# Interface mutations in a minibinder against a bacterial HPr domain-containing protein

Target, a bacterial HPr domain-containing protein (possibly one domain of it): MKVTIRNRLGLHARAAGKLRNLAEQFQSQITVVSGHTTVNAKSVLGLMALEASQGTQLMLRAEGPDSEQALQALADLIEQRFGESE

Starting minibinder, 89 residues: SRARRRRQRRLKRIIKRIVREAETPKEAAENVFAAVMELMAKGKITEDDLDAVLQDILNELEAGDDEDELEFFLDFLELFVALMKRAAQ

Predicted complex (target, then binder):
């Protein structure tokens, strides 16, 4: 599932923490791909290491019993700019 | 497990002490990095332990009401992650 980072600060520490906390609610294995880099969505360190700025396209992948729900929930959080006003 | 929880509580105390005692986020990042690298080299913690502990501290600060402390920790975390990424190259 393709998503675009929309918030001004991108996948900085606070945003990465929110994404990881949401991903942890699902049983599925969830990965985030940026170019040639793949990281575990349940790792705040991994997410921040992507250095995904505003406008960066990411590929979300999930494998498991709740994978479709996981992808939709993570995409919604990203689309809503992680709850940030900008 | 009980052993994992004990490791993570100890690591959490170490990181919180270093961050609290540092004058700048850069000093905090450098000192936490040194401590973490030593502990990992000795096999006392894993990267998963570190990830869990940092997330736990961040969650506590976001739930609190000290925005200056939260911003200091966020600045520390950005610098710390940059150090970890460079070491992995």
């Amino acid at each position: 599932m393709k998503v675009t980072i929309r918030n001004r600060l991108g996948l900085h520490a606070r945003a990465a923490g929110k994404l990881r906390n949401l991903a942890e609610q699902f049983q599925s294995q969830i990965t985030v791909v940026s170019g040639h880099t793949t990281v575990n969505a349940k790792s705040v360190l991994g997410l921040m290491a992507l250095e995904a700025s505003q406008g960066t396209q990411l590929m979300l992948r999930a494998e498991g019993p709740d994978s479709e729900q996981a992808l939709q929930a993570l995409a919604d959080l990203i689309e809503q700019r992680f709850g940030e006003s900008e | 497990s009980r052993a994992r929880r004990r490791r993570q509580r100890r690591l959490k105390r170490i990181i919180k002490r270093i961050v609290r005692e540092a004058e700048t986020p850069k000093e905090a990042a450098e000192n936490v990095f040194a401590a973490v690298m030593e502990l990992m080299a000795k096999g006392k913690i894993t990267e998963d332990d570190l990830d869990a502990v940092l997330q736990d501290i961040l969650n506590e600060l976001e739930a609190g009401d000290d925005e200056d402390e939260l911003e200091f920790f966020l600045d520390f975390l950005e610098l710390f992650v940059a150090l970890m990424k460079r070491a992995a190259q």

The site comprised two largely helical stretches of the target, H12 to N21 and K42 to E51. Binder helix 3 lay against target R20, N21 and S43 to L45, while helix 4 ran from target A13 and R14 across M48 to A49 and E51.

All structures and binding effects were model predictions, and experiments might show otherwise. In each round, mutations were made in the best design so far, termed the template.

## Round 1: A82→K

Binder A82, in helix 4, had no stable contact with the target. In the prediction, A82→K seemed to help binding. The lysine just reached target E51, suggesting a favorable attraction between opposite charges. The variant became the template.

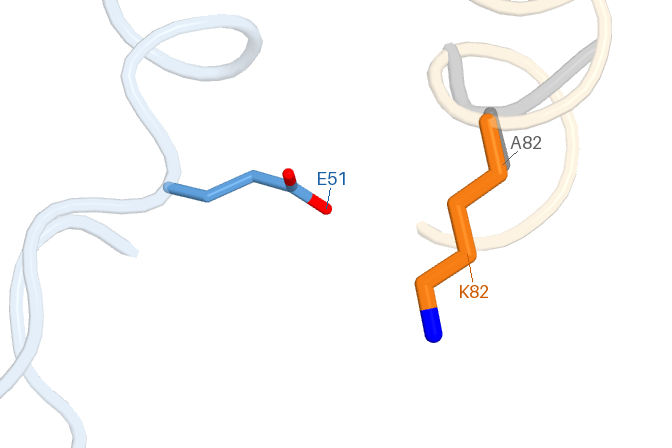
A82→K near target E51, with the old side chain in gray, the new one in orange and target residues in blue. Only one of the repeated predictions is pictured each time, with dashes for its possible hydrogen bonds; only those that persist from model to model count as bonds in the text.

## Round 2: L74→E, L77→I and K85→R

In helix 4, L74 had rested against target A13 and R14, and L77 against A13 and M48. K85 had formed a hydrogen bond to the target A49 backbone and a salt bridge with E51. Versus the template, the variant was predicted to bind about equally well, and it was not kept.

E74 added a salt bridge with target R14, and binder L70 and F80 reached R14 and L45, respectively. However, I77 lost target A13 and R85 lost the backbone hydrogen bond, so gains and losses may have cancelled.

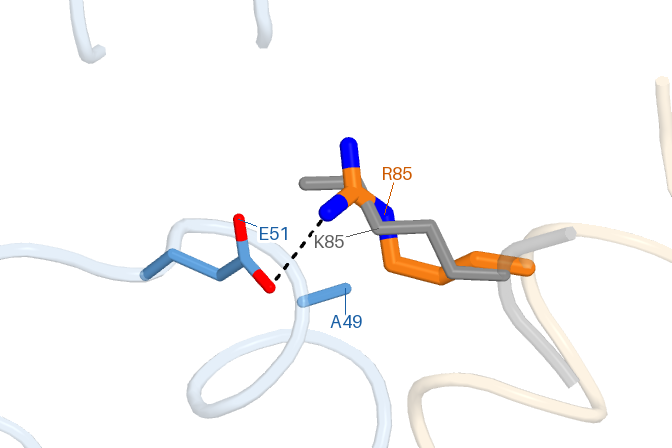
K85→R with target A49 and E51.

## Round 3: Q55→W, K82→Y and K85→V

Q55, in helix 3, had contacted target R20 and V44. K82 had grazed target E51, and K85 had engaged both A49 and E51. With the template as the baseline, these mutations sharply lowered predicted affinity and were discarded.

W55 spread onto target G17 and N21, while binder N59 lost its hydrogen bond to N21. Y82 made no lasting contact, and V85 retained only target A49. Crowding near N21 and the loss of positive charge facing E51 were both plausible causes.

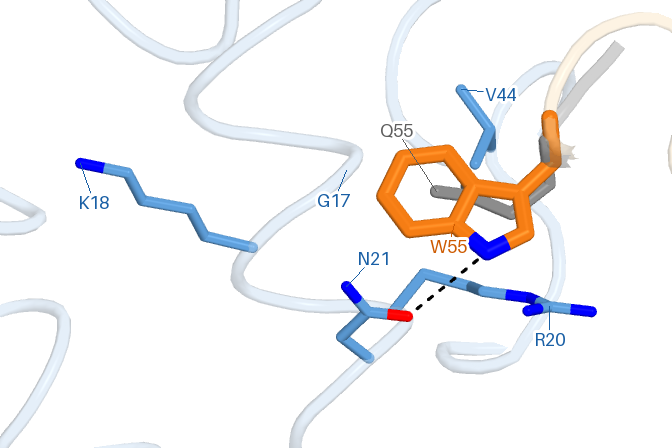
Q55→W with target G17, K18, R20, N21 and V44.

## Round 4: Q55→F, E69→D and L77→A

Q55 had lain against target R20 and V44, and L77 against A13 and M48, whereas E69 in helix 4 had no regular partner. Together, the mutations pushed modelled binding steeply downward, and the template was retained.

Like tryptophan, F55 extended to target G17 and N21, and the hydrogen bond from binder N59 again disappeared. A77 scarcely reached its former partners, and D69 stayed out of contact. A new salt bridge from binder E62 to target R14 evidently did not compensate. The aromatic ring, the reduced packing at 77 or both may have been responsible.

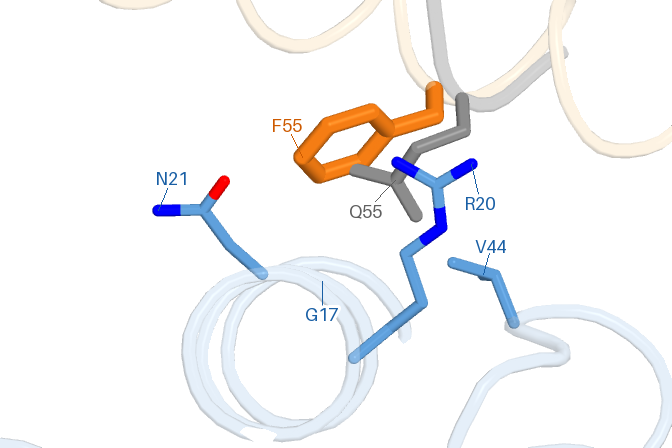
Q55→F with target G17, R20, N21 and V44.

## Round 5: D51→W, K82→N and K85→M

Binder D51, in helix 3, had hydrogen-bonded to target S43 and the backbone of V44 and L45. Both lysines had faced target E51, with K85 also bonding to A49. For this variant, the computed strength of binding shrank greatly, and it was dropped.

The binder could not be placed reliably, so its new contacts were unknown. Tryptophan cannot accept backbone hydrogen bonds as aspartate does, which offered one explanation, but removal of the lysines may also have contributed.

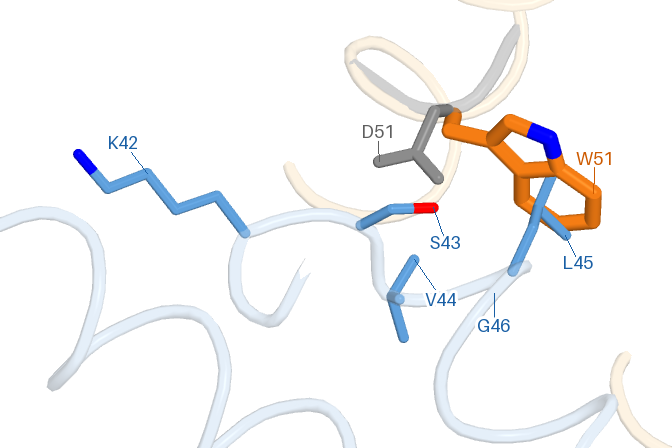
D51→W, laid onto the template's pose, with target K42, S43, V44, L45 and G46.

## Round 6: K26→E

K26 sat in binder helix 2 and made no persistent target contact. K26→E seemed not to matter for predicted binding. The glutamate also found no partner, probably because it lay too far from the site for the charge reversal to register. The template was unchanged.

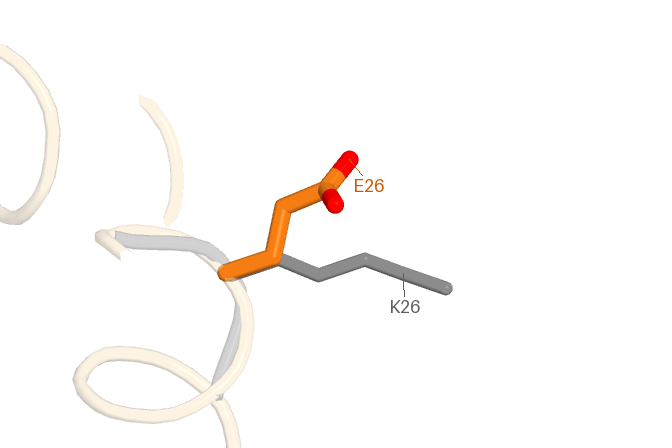
K26→E, with no target residue close enough to be drawn.

## Round 7: E23→D

E23 occupied a binder loop outside the interface. Versus the template, E23→D was expected to bind about as well. The aspartate preserved the charge and likewise stayed clear of the target, which presumably explained the result. It was not carried forward.

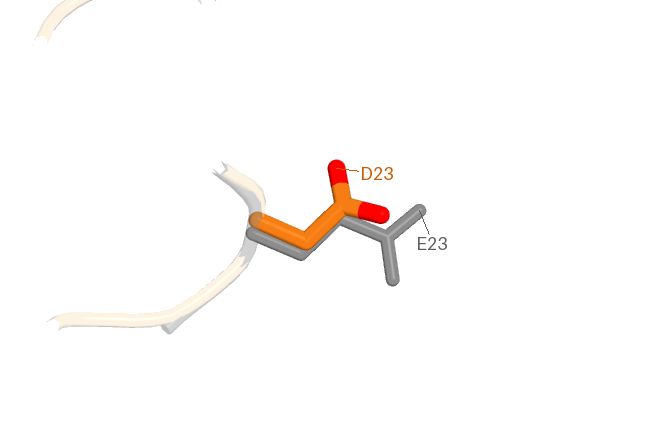
E23→D, with no target residue near enough to show.

## Round 8: K26→R, Q55→M and M84→L

Q55 had touched target R20 and V44, while neither K26 nor helix 4 residue M84 had a stable contact. Relative to the template, the combination greatly raised predicted affinity, and all three mutations were adopted.

M55 added target G17 and, unlike the aromatic residues, left the bond between binder N59 and target N21 intact. L84 and binder F80 settled against target L45, and salt bridges appeared from binder D51 to target R20 and from binder E62 to target R14. R26 remained out of contact. A flexible side chain at 55 and fuller burial of L45 probably helped, although no mutation was tested alone.

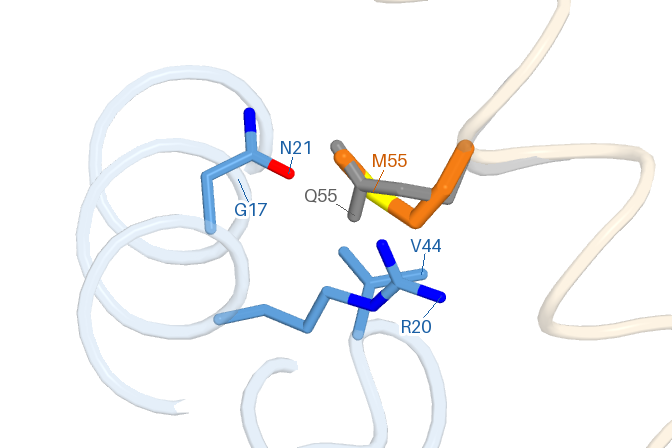
Q55→M with target G17, R20, N21 and V44.

## Round 9: K85→R

K85 had lain against target A49 and E51, bonding to the backbone of the first and pairing with the charge of the second. K85→R moved computed binding essentially nowhere. Arginine reproduced these interactions, suggesting that either long, basic side chain suited the position. The template kept lysine.

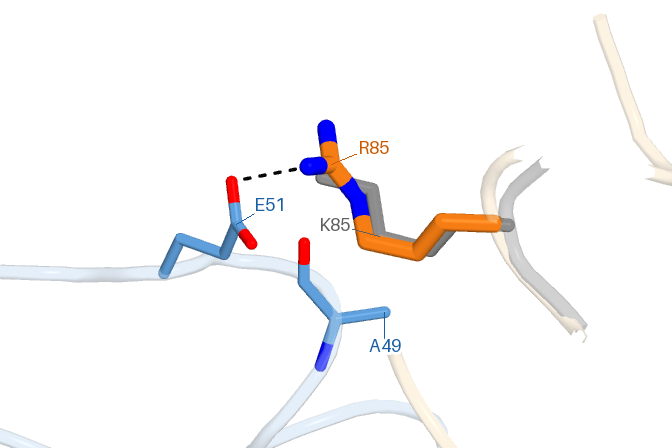
K85→R beside target A49 and E51.

## Round 10: E62→R, L74→Y and K85→R

E62, in helix 3, had formed a salt bridge with target R14. L74 had contacted target A13 and R14, and K85 had engaged A49 and E51. For this variant, the predicted strength of binding shrank, and it was set aside.

R62 lost the salt bridge and only brushed target G17, K18 and N21. Y74 and R85 preserved the earlier contacts, but binder V81 lost target A49. Because K85→R alone had been neutral, the likelier causes were a positive charge near target R14 and K18, or extra bulk at 74.

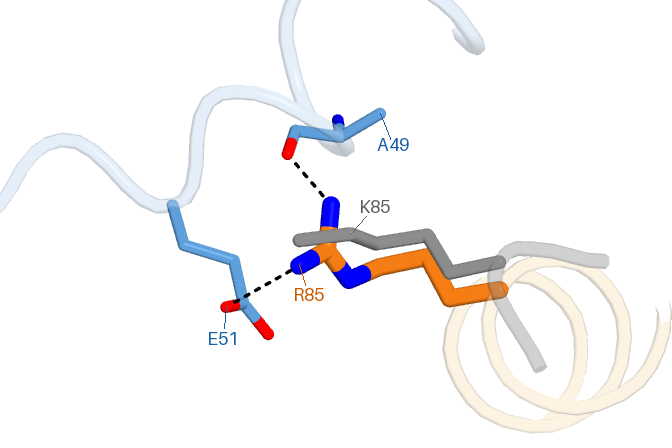
K85→R shown with target A49 and E51.

## Round 11: V81→Y

V81, in helix 4, had nestled against target M48 and A49. Carrying V81→Y, the design was predicted to be a weaker binder than the template. Tyrosine kept both contacts and added a hydrogen bond to target E51, so the contacts did not explain the decline. Valine was retained.

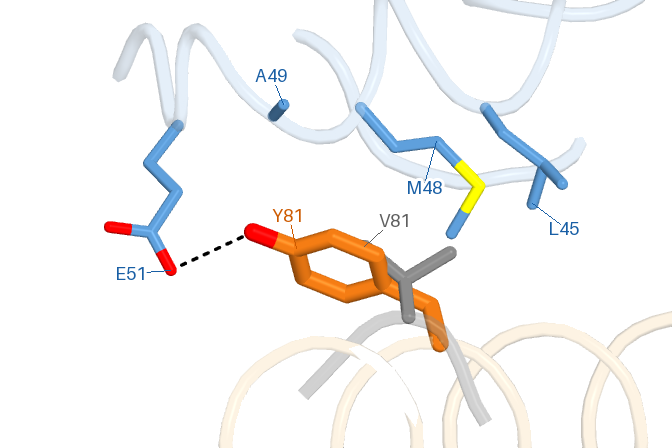
V81→Y with target L45, M48, A49 and E51.

## Round 12: L84→I

Binder L84 had rested against target L45. As modelled, L84→I seemed to make little difference to binding. Isoleucine no longer held that contact, suggesting that it contributed little on its own. Leucine stayed in the template.

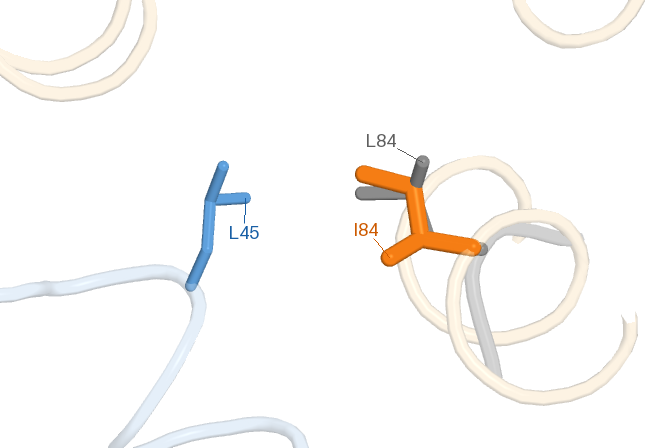
L84→I with target L45.

## Round 13: L74→A

Binder L74 had lain against target A13 and R14. Versus the template, L74→A was predicted to bind better, and it was carried forward.

Alanine only skimmed those residues, while binder L70 gained contact with R14 and binder D51 lost its salt bridge to target R20. The smaller side chain may have left R14 more room among the surrounding binder glutamates, although the contacts alone did not establish a cause.

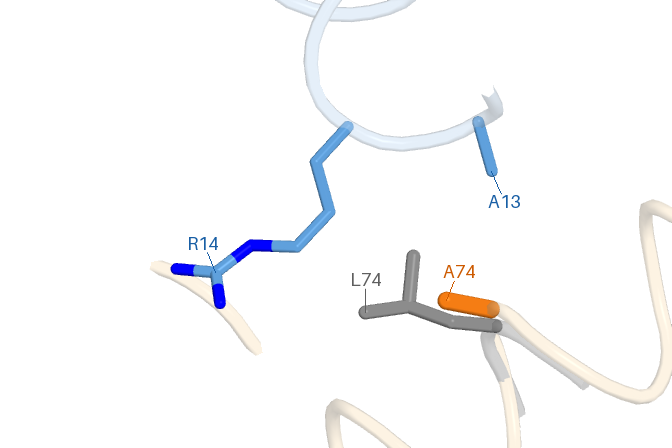
L74→A with target A13 and R14.

## Round 14: L50→R

L50, in helix 3, had made a hydrophobic contact with target L45. With the template as the baseline, L50→R drastically lowered computed affinity and was rejected. No dependable bound arrangement emerged. A charged group was probably poorly tolerated in the nonpolar cluster around L45.

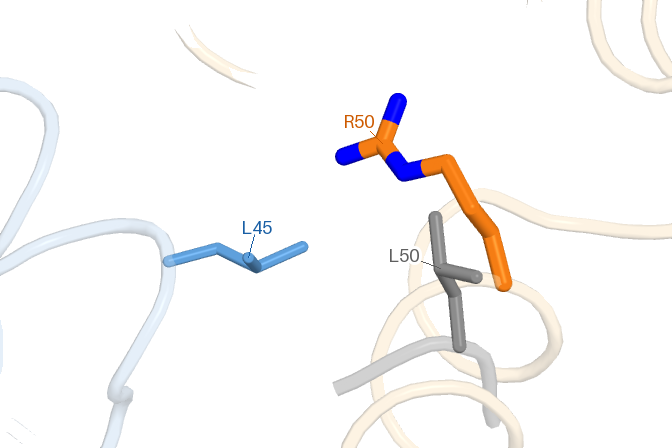
L50→R with target L45.

## Round 15: E78→R

E78, in helix 4, had contacted target H12 and M48 and hydrogen-bonded to the A13 backbone. E78→R pushed predicted binding neither up nor down to any clear degree. Arginine retained only a glancing contact with M48, and binder K85 lost its packing against target E51 but kept the salt bridge. The glutamate's interactions thus appeared dispensable, though it remained in the template.

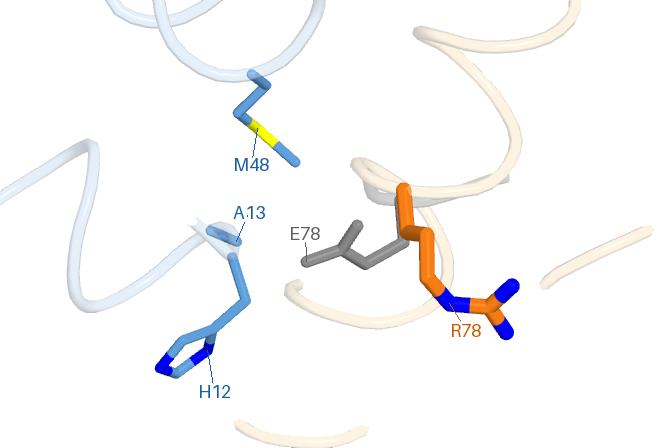
E78→R with target H12, A13 and M48.

## Round 16: D51→S

Binder D51 had hydrogen-bonded to target S43 and the backbone of V44 and L45. For the D51→S variant, the modelled strength of binding fell. Serine kept the bonds to S43 and V44 and still touched L45, but lost the bond to its backbone. A short, neutral hydroxyl probably could not cap this helix end as fully as a carboxylate. Aspartate was retained.

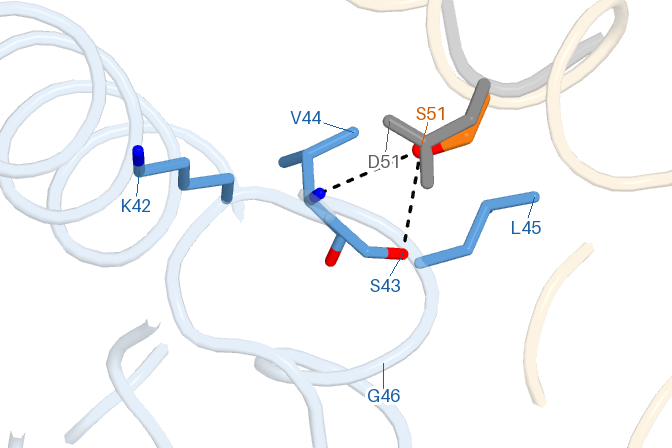
D51→S with target K42, S43, V44, L45 and G46.

## Final design and target preferences

The best design arose in round 13 and carried K26→R, Q55→M, L74→A, A82→K and M84→L. It was predicted to bind far better than the starting design, with a confidently modelled interface.

Final sequence: SRARRRRQRRLKRIIKRIVREAETPREAAENVFAAVMELMAKGKITEDDLDAVLMDILNELEAGDDEDELEFFADFLELFVKLLKRAAQ

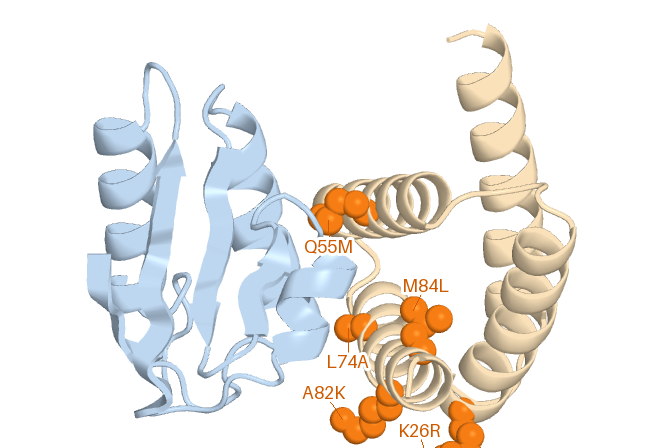
The final complex, with the target in pale blue, the binder in pale orange and side chains that differ from the start as orange spheres.

The predictions favored a nonpolar center, with binder L50, L54 and L84 around target L45, and L77 and V81 against M48. Beside it, they favored aspartate at binder position 51 to bond with target S43 to L45. Flexible methionine at 55 belonged to the best combination and left binder N59 bonded to target N21.

At the edges, the favored design matched the target's charges. Binder E62, E67 and E71 surrounded target R14, with a small residue at 74, while basic residues at 82 and 85 faced target E51. Binder positions 23, 26, 78 and 84 tolerated the substitutions tried.

The predictions argued against arginine at 50, serine at 51 and tyrosine at 81. Less certainly, because these were tested only in combinations, they also disfavored aromatic rings at 51 or 55, arginine at 62, alanine at 77 and the removal of positive charge from 82 and 85.